Q: An arginine on a loop of the target, a thioesterase from Actinomycetes, pairs with three glutamates of a 72-residue minibinder. What surrounds it?

A: The target offers an exposed strand edge, a hydrophobic patch and further basic residues. The binder lays its second strand along that edge and its first two helices over the patch and loop. All structures and binding effects here are predictions, not measurements.

Q: The target sequence is: MSYISLIRPRWSDMDVYGHVNHANMVTLLEEARIPLLFGDAVRAGLTELPKGIVVVKLAVHYRSPIVVSDQDIRVEISLKDLKHASFTLGYRVHSGPAEADKVAVTAETVLAPFDTASERPRRLTEDERAFLEKGFADA

The starting binder is: SLKFYKEVVIKKSGDGIEIEEFNFELLIKFQKKVEKGKVTDEDIEILREVLEDVFESDEEVEKYMRLLGLSN

Predicted starting complex, target first:
Amino acid sequence: MSYISLIRPRWSDMDVYGHVNHANMVTLLEEARIPLLFGDAVRAGLTELPKGIVVVKLAVHYRSPIVVSDQDIRVEISLKDLKHASFTLGYRVHSGPAEADKVAVTAETVLAPFDTASERPRRLTEDERAFLEKGFADA
Amino acid sequence: SLKFYKEVVIKKSGDGIEIEEFNFELLIKFQKKVEKGKVTDEDIEILREVLEDVFESDEEVEKYMRLLGLSN
Repeated sequence: MSYISLIRPRWSDMDVYGHVNHANMVTLLEEARIPLLFGDAVRAGLTELPKGIVVVKLAVHYRSPIVVSDQDIRVEISLKDLKHASFTLGYRVHSGPAEADKVAVTAETVLAPFDTASERPRRLTEDERAFLEKGFADA
Repeated sequence: SLKFYKEVVIKKSGDGIEIEEFNFELLIKFQKKVEKGKVTDEDIEILREVLEDVFESDEEVEKYMRLLGLSN
């Protein structure tokens, strides 16, 4: 059950060895979840979720380097956990655009919503929870 | 009190390297509200829920609750 994102790395994403470094990997993971959280969620009427969401924990497991090329990098995103005040996305980052391309990096982000007006932590709404569950149920 | 935006921990994990980053931006914003006496019991409950989702042990959760001045 995965949301699929294809990300074209830029030459500025690579280190001197032609690989995606950690700082750029963090950026790629963020770009990979944008179509879900800023596209699909907003089209479903969840305009507050993308405005007030913070990554509170990131874990990245580097198994092999990703070489920057003219090809897209496939990122598979799944819902790992859904709690009252946070949710966890899992990421499988392939070395290329195809499902058969090696998974070079795995990652998780714990995301927490907050109330934008008061800047306070908040719980996910029932509509937000339903969106997250549905978004990954049909994968 | 918390003074840093982010903590980074590097571990060897199986056949590779794992990097963990803890983002304290939300906690720092909340700490400012605690210092001003502007938090509710519900705010504290929700924050504890977030910390429990981030940290594996009750000991770590209580450590951050104490640093924020929220230990009972």

Every mutation is in the binder, and each variant is compared with the parent, the best design so far. Is K29F predicted to out-bind the start?

A: No, it falls short. Lys29, in the first helix, has no steady target contact. Phenylalanine packs against target Phe114, while binder Asp53 loses its packing on target Ser86. The new aromatic contact apparently does not make up for replacing the lysine.

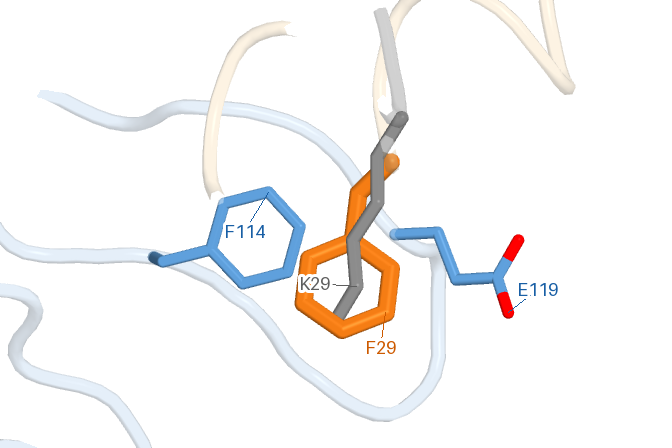
K29F near target Phe114 and Glu119, with the old side chain gray, the new one orange and target residues blue. Here and below, any dashes link polar atoms that lie close in one sampled model; the discussion ignores those that don't recur across predictions.

Q: Is E21F a predicted gain or loss?

A: Seemingly a loss. Glu21, in the second strand, hydrogen-bonds to target His22 and packs against it. Phenylalanine keeps the backbone bond and packing with target Leu58 but loses both histidine contacts, and binder Ile19 leaves His22 too. That histidine probably needs a polar partner.

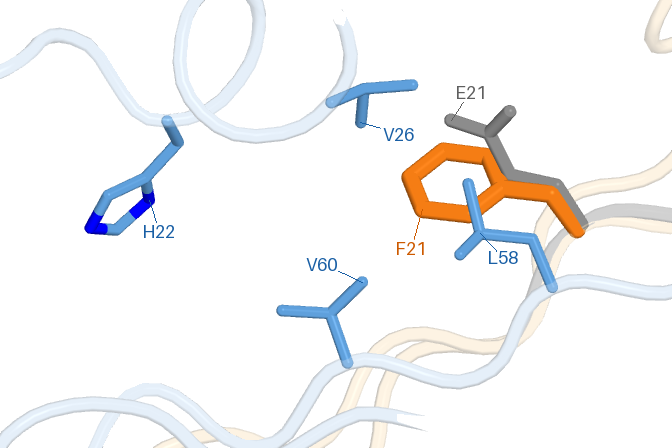
E21F near target His22, Val26, Leu58 and Val60.

Q: Rank E42P against the parent for predicted binding.

A: They look equivalent. Proline removes a salt bridge from the second helix to target Arg123, the arginine with three partners. Binder Glu45 and Glu49 may be enough without it.

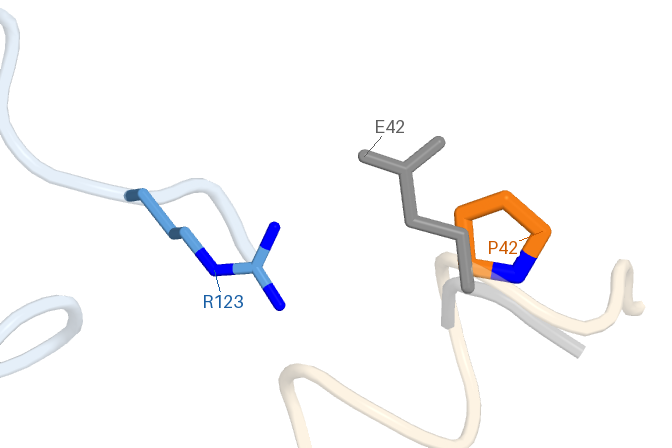
E42P near target Arg123.

Q: Can E21I/F22A/E45G/V54W beat the parent in the predictions?

A: No, it falls far short, and no reliable bound arrangement emerges. In the parent, binder Glu21 bonds to target His22, Glu45 pairs with target Arg123, Phe22 rests on target Lys57, and Val54 on target Val56 and Lys57. Both strand and second helix change, so no single mutation can be blamed.

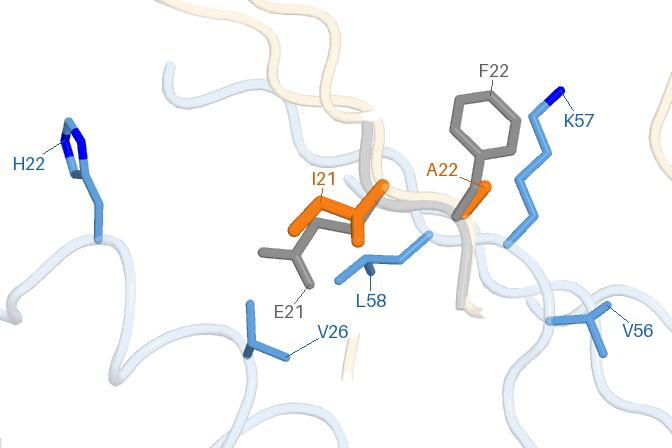
E21I and F22A near target His22, Val56, Lys57 and Leu58.

Q: Is V39Y expected to help or hurt?

A: Seemingly neither. This loop position only grazes target Arg120 with either side chain, so the ring adds little. Binder Asn23 loses a hydrogen bond to the backbone of target Val55 without evident cost.

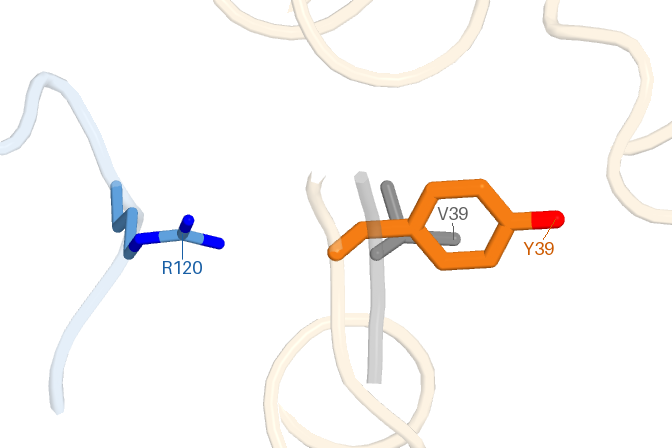
V39Y near target Arg120.

Q: Which is predicted to bind more strongly, K33L or the parent?

A: The variant appears stronger and becomes the parent. Lys33, in the first helix, bonds to the backbone of target Ser118 and packs on target Glu119 and Arg120, putting its positive charge beside the arginine's. Leucine keeps only the Arg120 packing, so relief of that repulsion plausibly outweighs the lost contacts. Binder Lys29 and Leu26 also gain packing on target Phe114 and Val56, respectively.

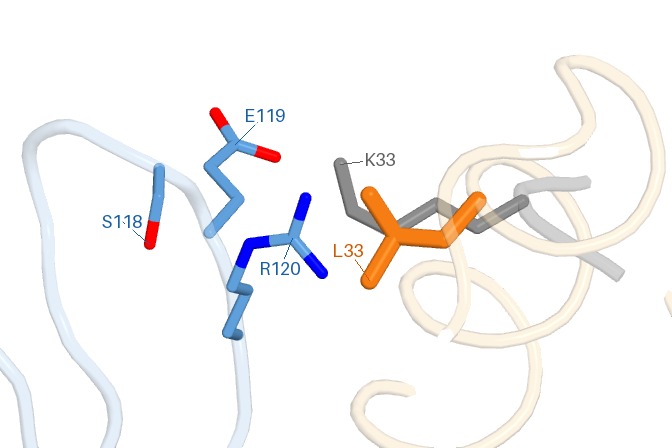
K33L near target Ser118, Glu119 and Arg120.

Q: Is V54A predicted to out-bind this new parent?

A: No, it ties. Val54, in the second helix, packs on target Val56 and Lys57. Alanine gives that up but makes a backbone hydrogen bond to Lys57, which may compensate.

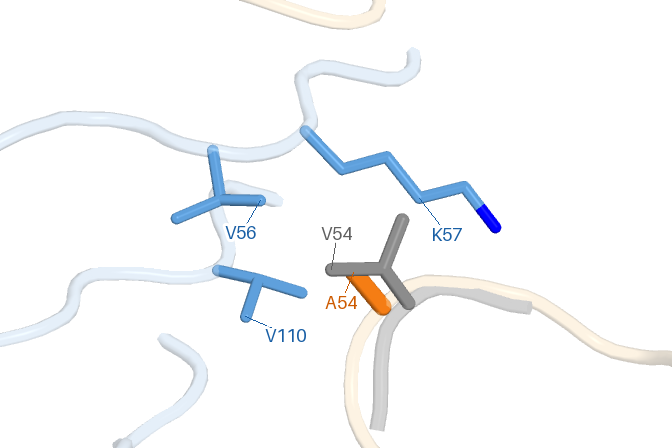
V54A near target Val56, Lys57 and Val110.

Q: Is E18R/I19L/E21K/E45D a computed gain or loss?

A: Seemingly a large loss. In the binder's strand, Arg18 stays peripheral and Leu19 preserves the isoleucine's contacts, but Lys21 keeps only its backbone bond and loses target His22. In the helix, the shorter Asp45 no longer bridges to target Arg123. The His22 loss echoes E21F, though these mutations cannot be separated.

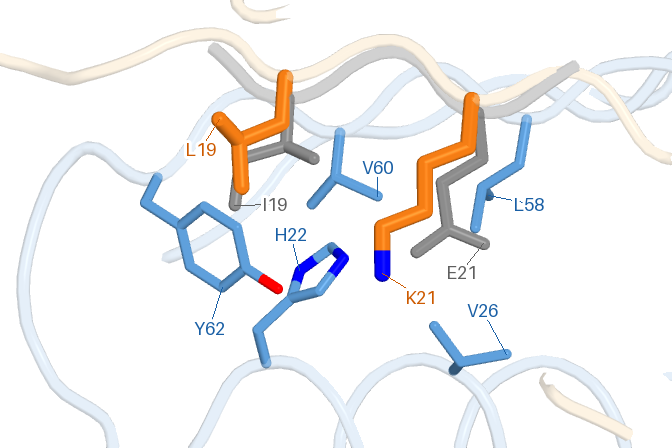
I19L and E21K near target His22, Leu58, Val60 and Tyr62.

Q: How does D15N/I17S/I46V/E49M rank against the parent?

A: The parent is predicted to bind more strongly. Binder Asn15, in the loop between strands, loses the salt bridge to target Arg63. Binder Met49 trades its bridge to target Arg123 for packing on that residue and Ala85. Ser17 and Val46 keep their predecessors' contacts, so the two lost charge pairs are the likeliest cause.

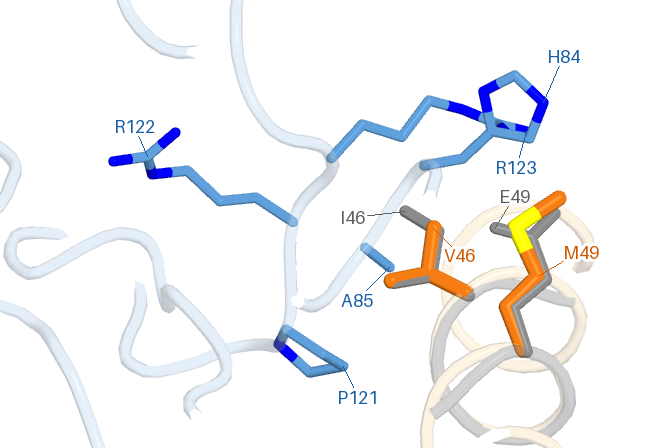
I46V and E49M near target Ala85, Pro121, Arg122 and Arg123.

Q: Can D15E improve on the parent's predicted binding?

A: No, it ties. Glutamate keeps the salt bridge to target Arg63 and still bonds to target His61, through a backbone contact. This loop seems to accommodate either length of acid.

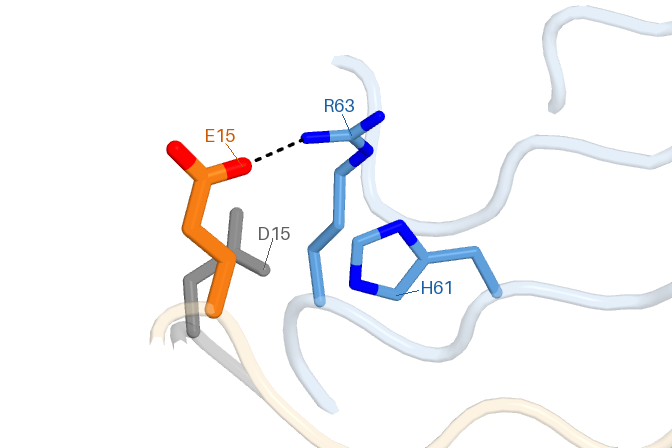
D15E near target His61 and Arg63.

Q: Is D53T a gain or a loss in the predictions?

A: Seemingly a wash. Asp53, in the second helix, bridges to target Lys83 but lies near the target's negative Asp81. Threonine drops both charge interactions, keeps the Lys83 packing and the hydrogen bond to target Ser86, and reaches target Val110. The lost attraction and repulsion may cancel.

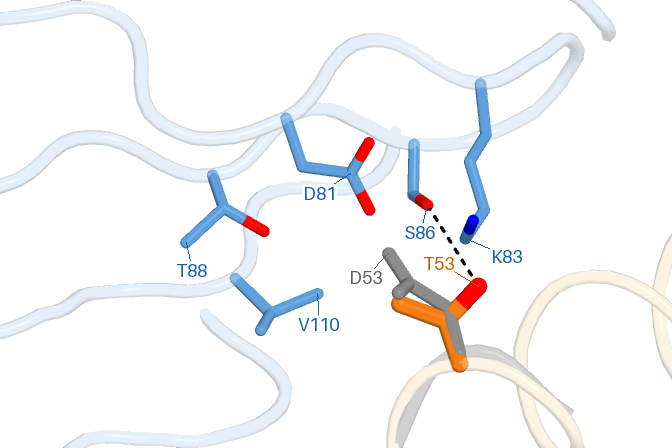
D53T near target Asp81, Lys83, Ser86 and Val110.

Q: Which has the stronger predicted binding, K29R or the parent?

A: Neither; they look equivalent. In this parent, Lys29 packs on target Phe114 and forms a salt bridge with target Glu119, and arginine does both. Taken with K29F, this suggests the position suits a long, positive side chain.

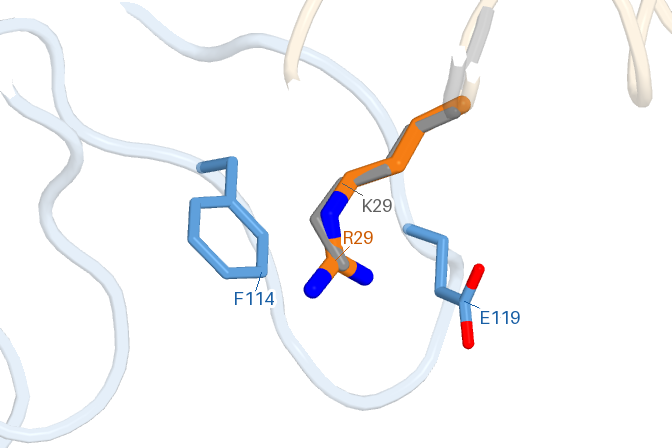
K29R near target Phe114 and Glu119.

Q: Is E21S/L26W/V50W/D53Q expected to out-bind the parent?

A: No, it falls short. Binder Ser21 loses target His22, while Gln53 behaves much like the threonine. The tryptophans add contacts, Trp26 with target Val54 and Trp50 with target Pro121 and the backbone of Ala85. However, binder Glu49 loses its bridge to target Arg123, and the binder's own Val54 leaves target Val56 and Lys57. The bulky rings may displace the second helix, but no mutation is isolated.

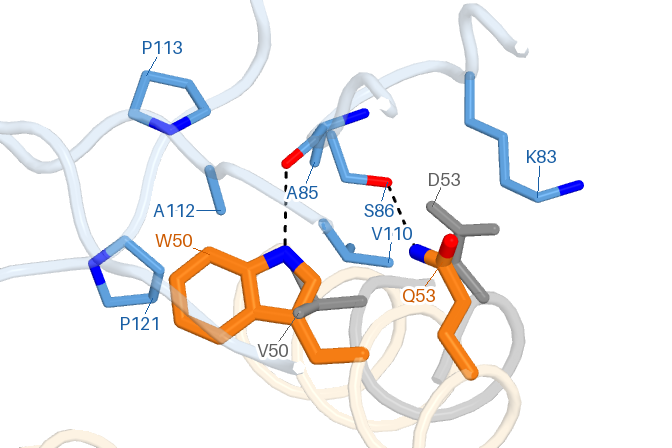
D53Q and V50W near target Lys83, Ala85, Ser86, Ala112 and Pro121.

Q: Does E21Q come out as a predicted gain or loss?

A: Seemingly neither. Glutamine no longer packs on target His22 but retains the hydrogen bond to it, along with the target Leu58 contacts. Every other replacement here belongs to a variant with weaker predicted binding, suggesting that a polar group of this reach matters more than charge.

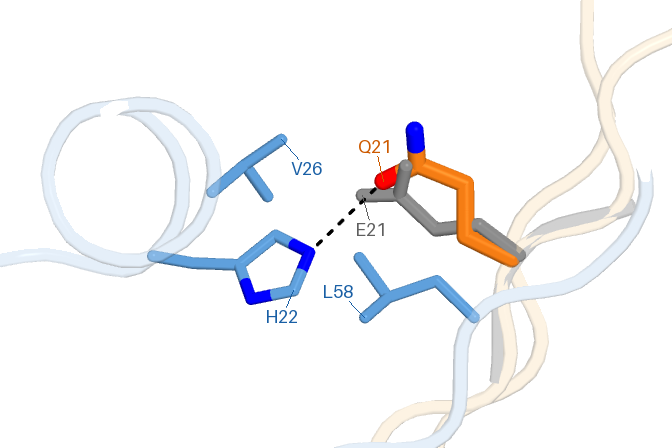
E21Q near target His22, Val26 and Leu58.

Q: Rank S13H/E20F/F22M/K38Q against the parent.

A: The parent is predicted to bind far more strongly. Ser13, in the first strand, bonds to and packs on target His61, whereas histidine hardly reaches it. Binder Asp15 also loses its His61 bond, and Glu21 its packing on target His22. Binder Phe20, Met22 and Gln38 keep their contacts with target Ala59, Lys57 and Arg120, respectively. Disruption around His61 may contribute, though the contacts do not clearly explain so large a drop.

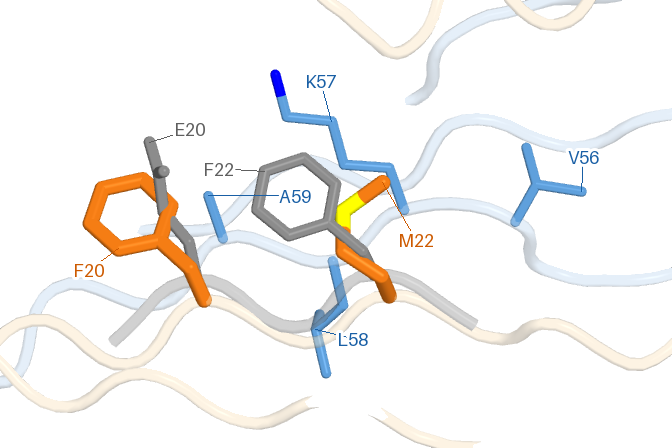
E20F and F22M near target Lys57, Leu58 and Ala59.

Q: Can F30V surpass the parent in predicted binding?

A: Yes, it can, and it is carried forward. Both side chains pack on target Pro121 from the first helix, and binder Leu26 loses its contact with target Val56. The contacts do not explain the gain; perhaps the smaller residue lets the helix sit more comfortably.

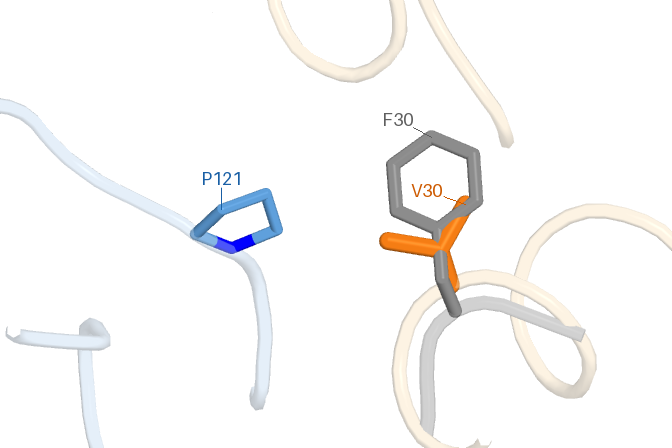
F30V near target Pro121.

Q: Is D15S/E42D/D43H/E49H a modelled gain or loss?

A: Seemingly a loss. Binder Asp42 keeps its bridge to target Arg123, but three others go. Binder Ser15 and His49 lose steady contact altogether, and His43 packs on target Arg120 without pairing charges. Removing acids that face the target's arginines probably costs binding, though their individual shares are unknown.

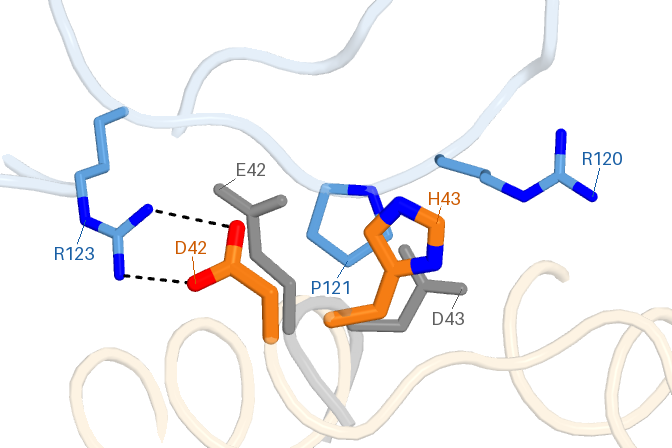
D43H and E42D near target Arg120, Pro121 and Arg123.

Q: Which ranks higher for predicted binding, E18L or the parent?

A: They look equivalent. Glu18, in the second strand, only brushes target Val60 and His61. Leucine packs on target Ala59 and His61, and binder Ser13 gains a backbone bond to His61. Extra contact at this margin seems to count for little.

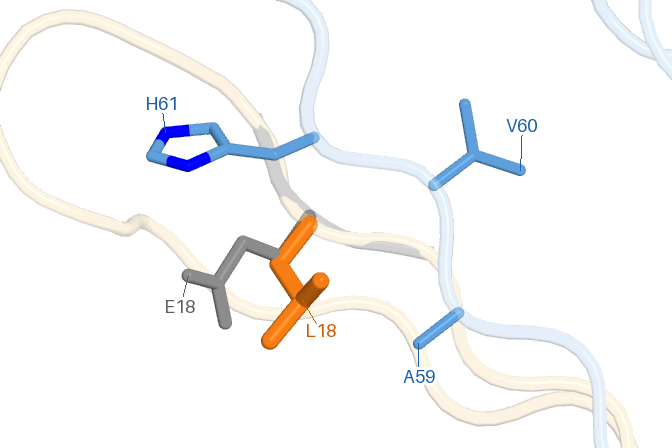
E18L near target Ala59, Val60 and His61.

Q: Is S13T/N23Y/D53N/L67I predicted to out-bind the parent?

A: Yes, and it becomes the parent. Binder Thr13 keeps the serine's contacts with target His61. Tyr23, in the second strand, retains the backbone bond and packing with target Val56 and adds packing on Val55. Binder Asn53 sheds both charge interactions while still touching target Lys83 and bonding to Ser86. Ile67, in the third helix, makes no steady contact, and binder Val54 gains target Val110.

The tyrosine's added hydrophobic contact is an appealing explanation, since neutralizing position 53 with threonine only ties, but none of these mutations is tested alone.

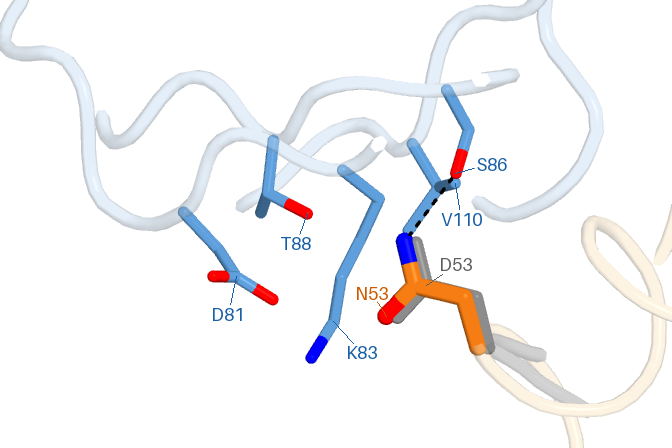
D53N near target Asp81, Lys83, Ser86 and Val110.

Q: Which design is best overall?

A: That last variant, which carries S13T/N23Y/F30V/K33L/D53N/L67I. It has a confidently modelled interface and is predicted to bind far better than the start.

Its sequence is: SLKFYKEVVIKKTGDGIEIEEFYFELLIKVQKLVEKGKVTDEDIEILREVLENVFESDEEVEKYMRILGLSN

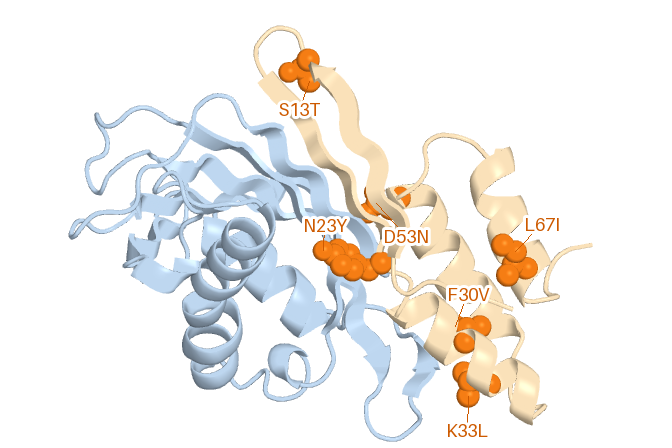
The whole final complex, with the target pale blue, the binder pale orange and side chains that differ from the start as orange spheres.

Q: What does this target want from a binder?

A: The predictions favor a strand whose positions 17, 19, 21 and 23 make backbone bonds to target Tyr62, Val60, Leu58 and Val56. Binder position 21 suits glutamate or glutamine, either of which bonds to target His22. The best design also has a small hydroxyl side chain at 13 for target His61 and tyrosine at 23 over target Val55, though their separate value is uncertain.

On the helices, modest hydrophobic residues are favored: Val30 against target Pro121 and Leu33 against target Arg120, with Leu26, Ile46 and Val50 completing the packing. Position 29 suits lysine or arginine, facing target Glu119, and 53 tolerates a neutral polar residue bonding to target Ser86. Acids at binder positions 15, 43, 45 and 49 appear worth keeping for target Arg63, Arg120 and Arg123, while the one at 42 seems dispensable.

The predictions argue against a positive charge at 33, phenylalanine at 21 or 29, and removing several salt bridges together. Tryptophans in the packed patch also warrant caution, although they appear only alongside other mutations.